Q: What surface does the binder cover on its target, a two-component system response regulator from Verrucomicrobiota?

The target sequence is: MKQRLLIVDDEPQIRELLGMFLEQKGFEIYRAGTAQECLDRVKASHPDLVVLDINLAGEDGLEVLVQIKELRPITKVVMLTGMGFLEDLLKEALNKGADGYVSKVLPMDELLAAIRRILPAA

The starting minibinder, 94 residues long, is: GMTIIELLERMLRKAKEAQKEYPDNRVLRVLIGYLEYALKYFKENGLDVDVDSDEDDEVGSRFARNVLDVIEFFVEKLKQDPKLADFGRNLFND

The two are predicted to dock like this:
Amino acid sequence: MKQRLLIVDDEPQIRELLGMFLEQKGFEIYRAGTAQECLDRVKASHPDLVVLDINLAGEDGLEVLVQIKELRPITKVVMLTGMGFLEDLLKEALNKGADGYVSKVLPMDELLAAIRRILPAA
Amino acid sequence: GMTIIELLERMLRKAKEAQKEYPDNRVLRVLIGYLEYALKYFKENGLDVDVDSDEDDEVGSRFARNVLDVIEFFVEKLKQDPKLADFGRNLFND
């Protein structure tokens, strides 16, 4: 049974890149480009893990993180950060319940490794 | 030595030329989008490094290597399509 991932990023090219990569690794991929789409997809599809961009097109990804955890506390969340992401924001994400974080500029295998550490082996 | 911006610009031109022949190909569309994203990032951050440089501690060189690794992922996907395999094999080439 494939584990379900929701990729949330307002950059469609990044969303499609990560989707292609993770599909190839055996995951079932759902996509969202906005906070509302993310929350709707969490309600409808019950993803096992959400890959969530902290900078979501003028929306605060940390607020979306809080909302995901309120809707479904069991849903895991890995934050995606930019190269210039500040340590204070990482600490805040962890305090708000993020299960991990990965920079968008690291090799995609780093994201895969973070996901595997967080989701139980099937 | 070619710089990362020069290399990415060349790849983008080749990818856009291939797109004229295959305008609805998803892999090409995503590759072009990624190349545009990476070019914007290097230009805005002033990170134009020589691709022949092997200095692992420089931020620009590490990021450039990571970007090239992502492009290799696209190359492998392109090689799976007989119509685009030659383009994929030659994407890094002059």

A: Its second and third helices cover a largely hydrophobic patch of the target: I14, L17, M20, F21 and M108 on helices, and M83, V105 and P107 in loops. The target's polar E11, Q13, E16 and Q24 lie alongside. All structures and outcomes here are computed from modelled interfaces, not measured.

Q: Up, down or flat: how does the binder mutant V30I+Y41K+V70N+F74L affect predicted binding?

A: Up, so it becomes the running best. I30 keeps the target's E16 but gives up L17 and M20, while K41 leaves the target's M83 and just reaches E11. N70 and L74 retain their predecessors' contacts, and the binder's N66 gains the target's L106. No single mutation can take the credit.

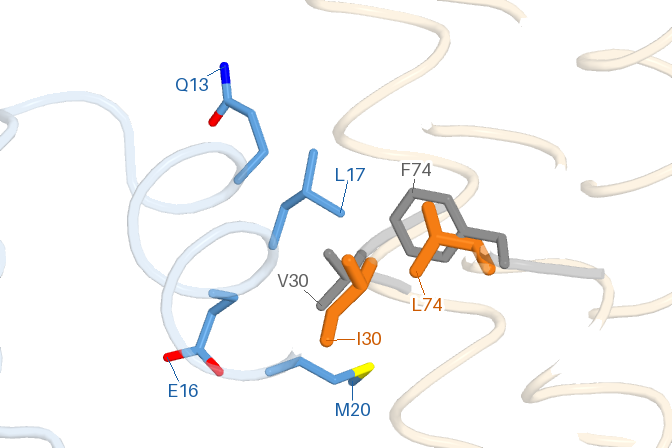
V30I and F74L are shown near target Q13, E16, L17 and M20, with old side chains gray, new ones orange and target residues blue. These views use one predicted model apiece and draw its polar contacts as dashes; the text counts only contacts that most of the models share.

Q: Is Y34L+K77L a gain or a loss?

A: A large predicted loss. In the running best, Y34 rests on the target's I14 and L17, and K77 lies against its M20 and hydrogen-bonds to Q24. The mutant cannot be placed reliably, but leucine supplies neither a broad ring nor a side-chain hydrogen bond, which may be the trouble.

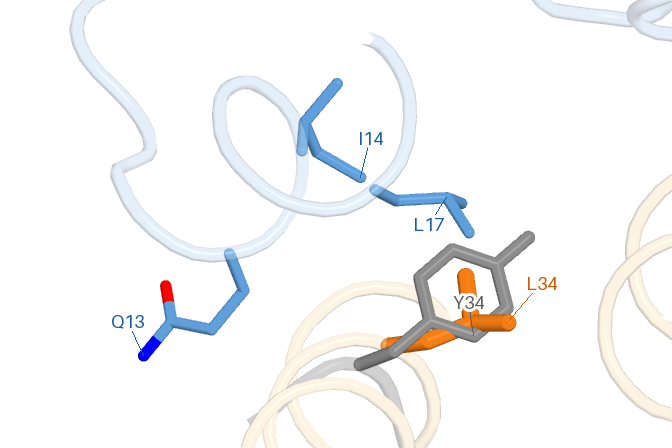
Y34L is shown with target Q13, I14 and L17.

Q: True or false: compared with the running best, K41R+R62Y+N70I+L74F changes binding very little.

A: False; predicted binding deteriorates sharply. Beforehand, K41 and R62 only graze the target's E11 and V105, while N70 and L74 both meet its L17. Bulkier groups might crowd that leucine, though there is no dependable model of the mutant complex to show it.

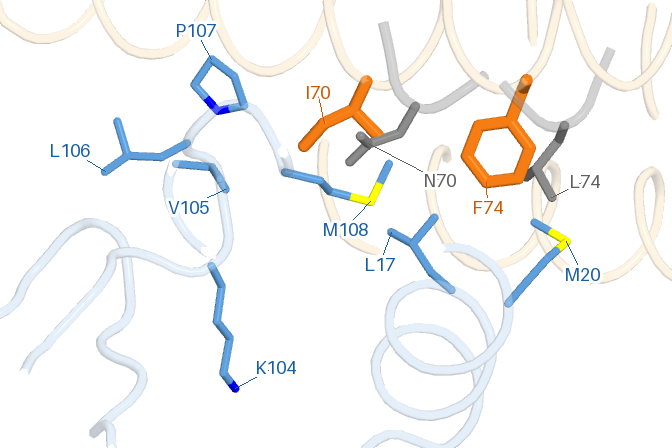
N70I and L74F are shown with target L17, M20 and K104 through M108.

Q: Claim: Y34F+F63E and the running best bind about equally. True or false?

A: False; the mutant is predicted to bind far worse, and its position is uncertain. The ring over the target's I14 and L17 loses its hydroxyl, and the ring against its M83 and V105 becomes a carboxylate. Putting charge on that hydrophobic surface is plausibly costly, but the hydroxyl could matter too.

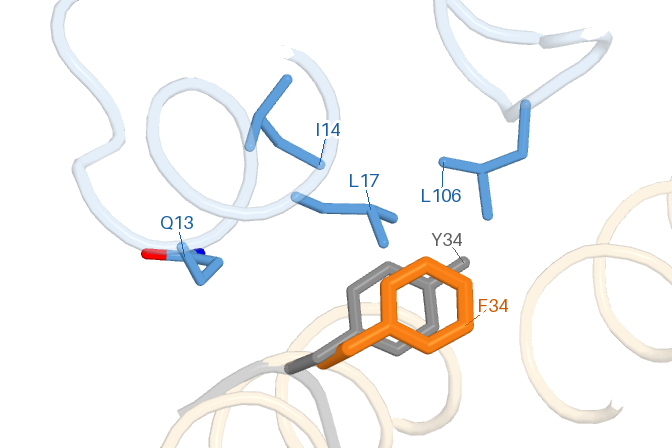
Y34F is shown with target Q13, I14, L17 and L106.

Q: Is binding lower or higher after V27A+L74F?

A: Much lower, by prediction, with no trustworthy arrangement of the pair. V27 only brushes the target's M20, whereas L74 sits against its L17. That makes the rigid ring at 74 the likelier culprit, although the alanine is not cleared.

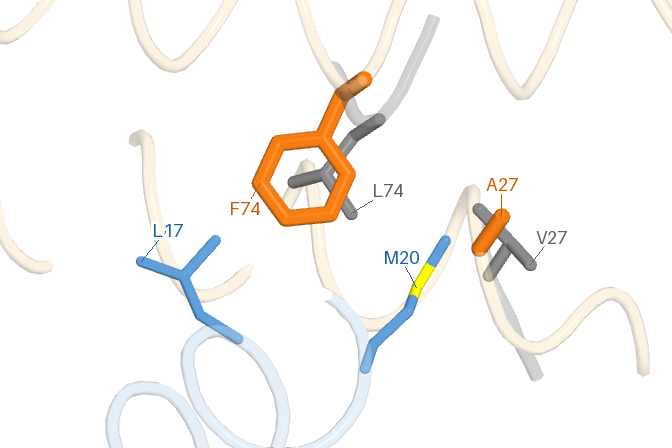
L74F and V27A are shown with target L17 and M20.

Q: Does D56P+K77T send binding up, down or nowhere?

A: Up in the prediction, and both mutations carry forward. Loop position 56 has no stable target contact either way. T77 gives up lysine's contact with the target's M20 and its hydrogen bond to Q24, which it now only skims. Meanwhile the binder's V27 and L74 settle onto M20, and K41 forms a salt bridge with the target's E11. The benefit may therefore be indirect, from better seating or a loop stiffened by proline.

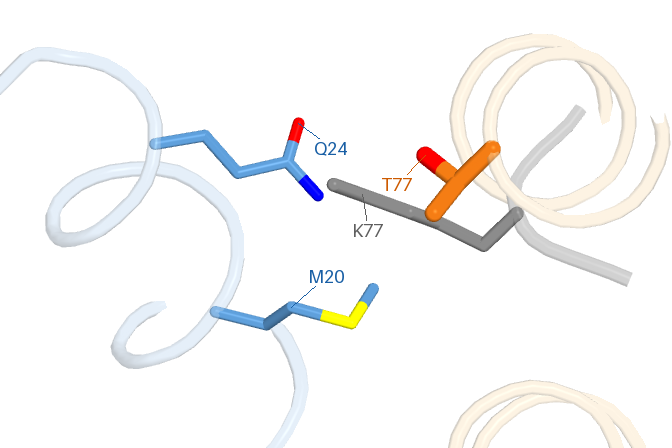
K77T is shown with target M20 and Q24.

Q: Would you call N45W+R62M+N66W+N70W a gain or a loss?

A: A predicted loss, despite added contacts. W45 newly reaches the target's M83, and position 62 still grazes its V105. W66 keeps asparagine's hydrogen bonds to the target backbone and spreads over K104 through P107, while W70 adds the target's L18 and F21. The salt bridge from K41 to the target's E11 disappears, so fitting in the tryptophans may cost more than they return.

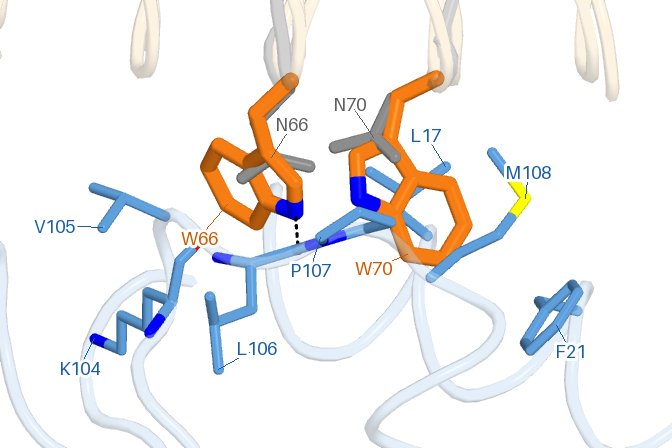
N66W and N70W are shown with target L17, F21 and K104 through M108.

Q: True or false: I30V+Y37M+V59E+T77V makes little difference.

A: False; modelled binding deteriorates. Positions 30 and 77 keep their contacts, but where Y37 covers the target's E11, Q13 and I14, methionine meets only I14. E59 puts a charge where valine touches the target's M83, and L74 loses the target's M20. Any of these could contribute.

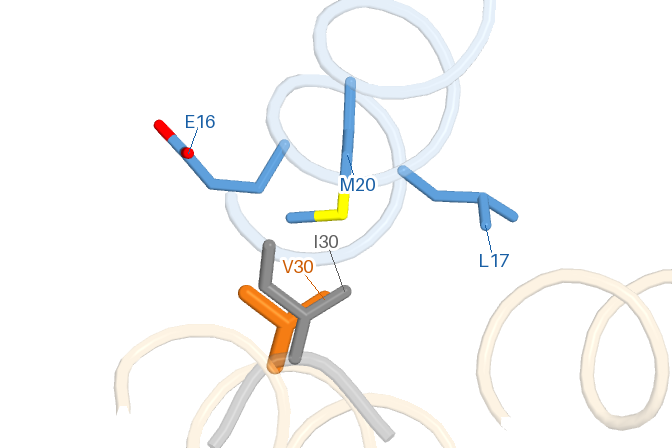
I30V is shown with target E16, L17 and M20.

Q: Claim: Y37V+R62Y binds about as well as the running best. True or false?

A: False; it is expected to bind far worse. V37 retains the target's Q13 and I14 but no longer reaches E11, and position 62 stays at the fringe of the target's V105. Valine may be too short, and it also favors helices less, though R62Y could share the blame.

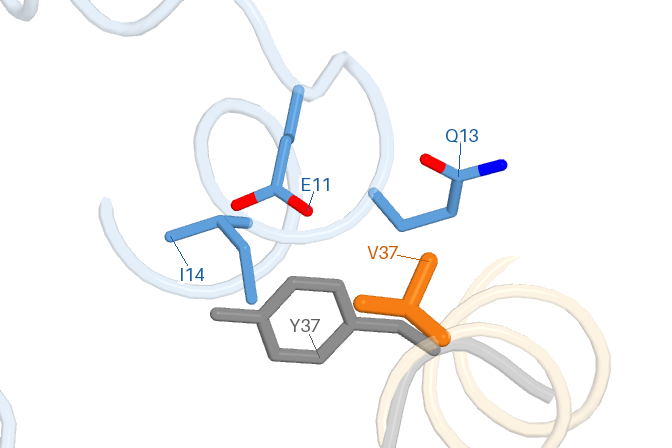
Y37V is shown with target E11, Q13 and I14.

Q: Is binding lower or higher with Y37K+L47V+N70R+L74F?

A: Far lower, as computed, and no reliable complex emerges. The mutations disturb Y37 on the target's E11, Q13 and I14, L47 on its M83, and N70 and L74 around its L17. A long, charged arginine seems ill suited to the target's L17 and M108, but that is one possible cause among several.

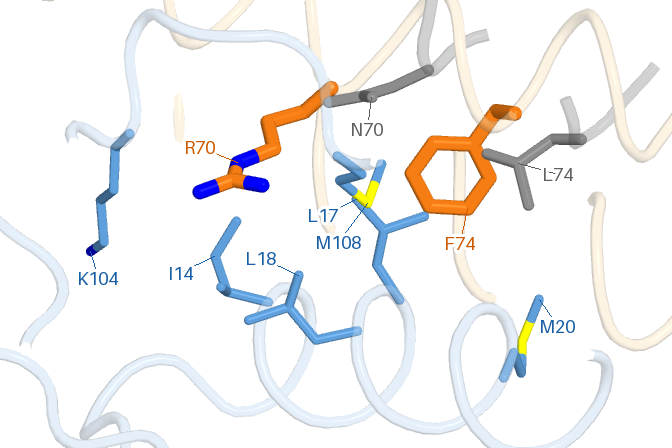
N70R and L74F are shown with target I14, L17, L18, M20, K104 and M108.

Q: Up, down or flat for V59I+L74F?

A: Predicted binding goes far down. I59 still meets the target's M83, and F74 its L17 and M20, yet the binder's Y34 loses the target's I14. The larger side chains may nudge the helices out of place, though the contacts hardly explain so large a drop.

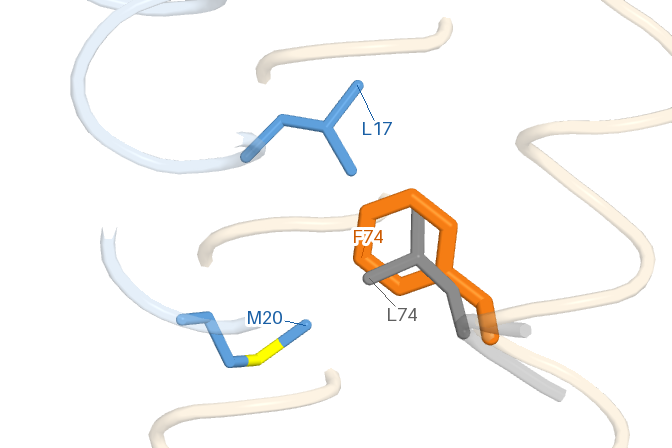
L74F is shown with target L17 and M20.

Q: Does F63L+L74M amount to a gain or a loss?

A: A large loss in the model. L63 touches the target's M83 and V105 as phenylalanine does, but M74 holds only L17 and lets go of M20. The binder's I30 also leaves the target's M20, and K41 loses its salt bridge to E11. Shape seems to matter even when the side chains stay hydrophobic.

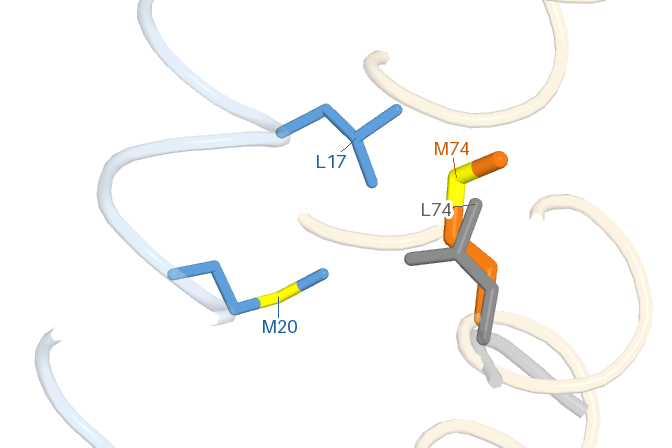
L74M is shown with target L17 and M20.

Q: True or false: R26E+Y37L leaves binding nearly unchanged.

A: False; predicted binding improves, making this the running best. R26 pairs with the target's E16 but also sits near its like-charged R31. E26 makes no lasting contact, and the binder's R29 takes over the salt bridge, which plausibly keeps the attraction without the repulsion. L37 covers the target's E11, Q13 and I14 just as tyrosine does. Either mutation could be responsible.

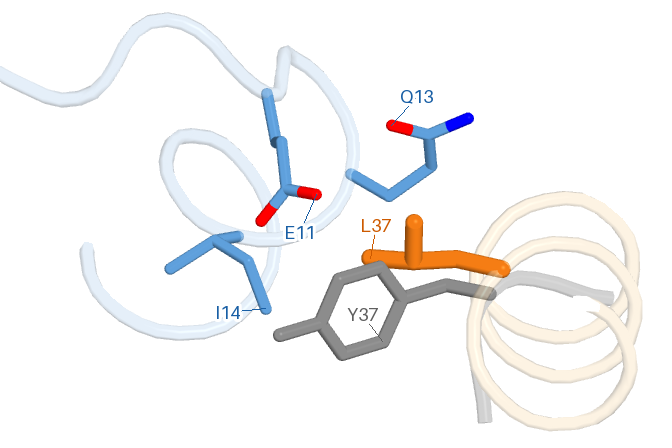
Y37L is shown with target E11, Q13 and I14.

Q: Claim: Y34L+L37Y and the running best bind about equally. Is that true?

A: No; the mutant is predicted to bind far worse. Position 37 keeps its partners, but L34 retains only the target's L17 and loses I14. Despite some new contacts with the target's V105 and L106, the binder's V27, L47 and T77 lose their holds on M20, M83 and Q24, and E26 approaches the target's like-charged E16. The ring at 34 may help seat the whole interface.

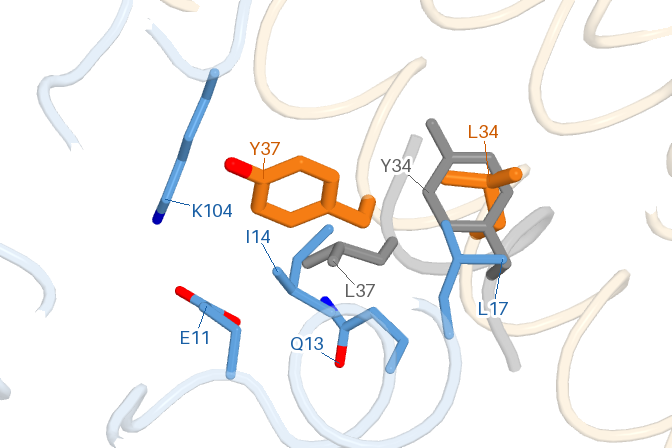
L37Y and Y34L are shown with target E11, Q13, I14, L17 and K104.

Q: Is binding lower or higher after R29Y+L37M?

A: Much lower in the prediction. Y29 cannot replace arginine's salt bridge with the target's E16, and M37 again touches only its I14, abandoning E11 and Q13. V27 and T77 also lose the target's M20 and Q24. New contacts with the target's M83 and V105 apparently fail to compensate.

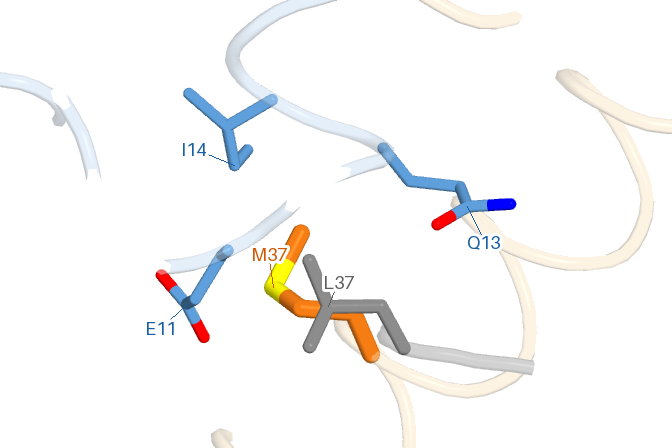
L37M is shown with target E11, Q13 and I14.

Q: Up, down or flat: what does E26R+K41Y do?

A: Modelled binding goes steeply down. R26 reclaims the target's E16 from the binder's R29 and is again close to the target's R31. Y41 trades the salt bridge with the target's E11 for contact with M83. Both mutations restore starting residues, and poorer charge pairing is a reasonable explanation.

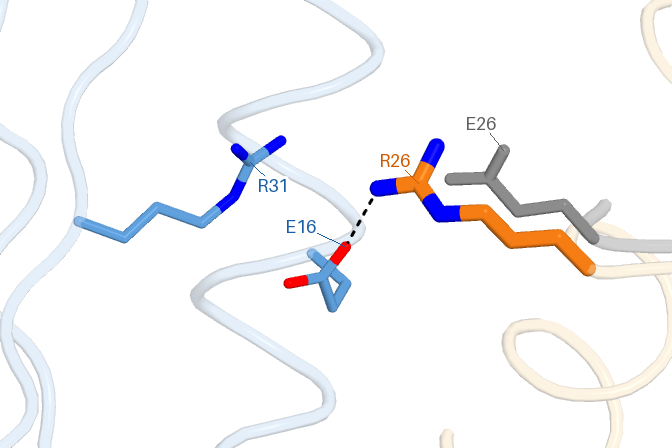
E26R is shown with target E16 and R31.

Q: Is G33L+F73L a gain or a loss, in your view?

A: A large predicted loss, and the binder shifts on the target. F73 spans the target's L17, M20, F21, Q24 and M108, whereas L73 meets only F21 and D109. G33 scarcely reaches the target's Q13, but L33 presses on its E16 and L17. The binder's Y34 leaves the target's I14 and picks up L106 and M108. Added bulk at 33, a smaller anchor at 73, or both may drive the shift.

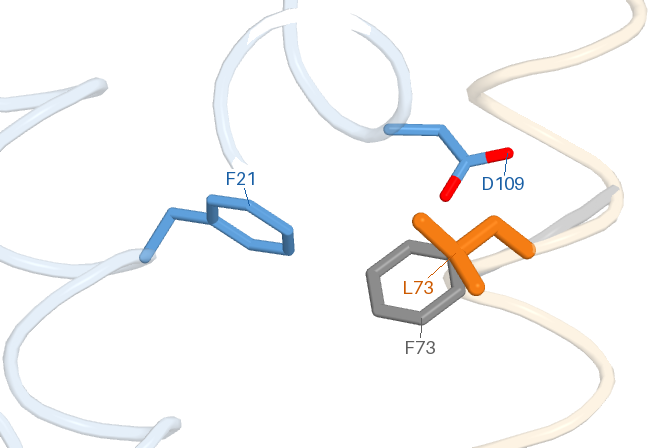
F73L is shown with target F21 and D109, with the old binder laid onto the new pose.

Q: Which design comes out best overall?

A: The one carrying R26E+V30I+Y37L+Y41K+D56P+V70N+F74L+K77T. It is predicted to bind far better than the start, and its interface is modelled with confidence.

Its sequence is: GMTIIELLERMLRKAKEAQKEYPDNEVLRILIGYLELALKKFKENGLDVDVDSDEPDEVGSRFARNVLDNIEFLVETLKQDPKLADFGRNLFND

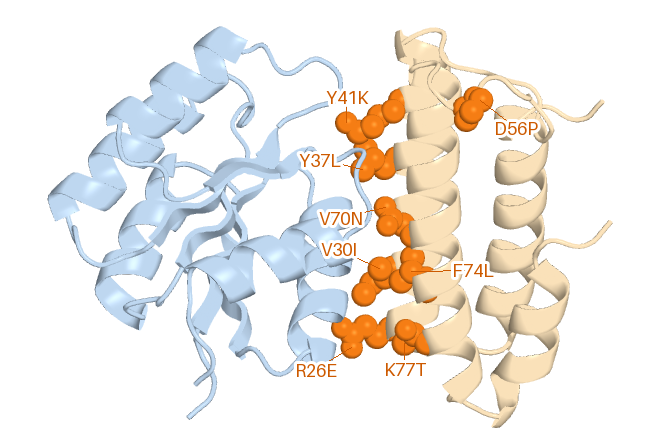
The whole final complex is shown with the target pale blue, the binder pale orange and the side chains that differ from the start as orange spheres.

Q: What does this target want from a binder?

A: The predictions favor a closely fitted hydrophobic center, although every mutation comes in company, so individual preferences are inferred. The binder's aromatic F73 spans the target's L17, M20, F21 and M108, and Y34 covers its I14 and L17. Leucine suits binder positions 37 and 74. V27 and I30 lie on the target's M20, and the nonpolar L47, V59 and F63 gather around its M83.

Around that center, they favor positive side chains facing the target's acids, with R29 on E16 and K41 on E11. Compact polar residues complete the fit: N66 hydrogen-bonds to the target backbone at K104 and L106, T77 bonds to its Q24, and N70 rests on its L17.

They disfavor mutants that shrink the binder's rings at 34, 63 or 73, add bulk at 33, 70 or 74, put acids against the target's M83, or return arginine to position 26 near the target's R31. Extra contact alone does not ensure better predicted binding.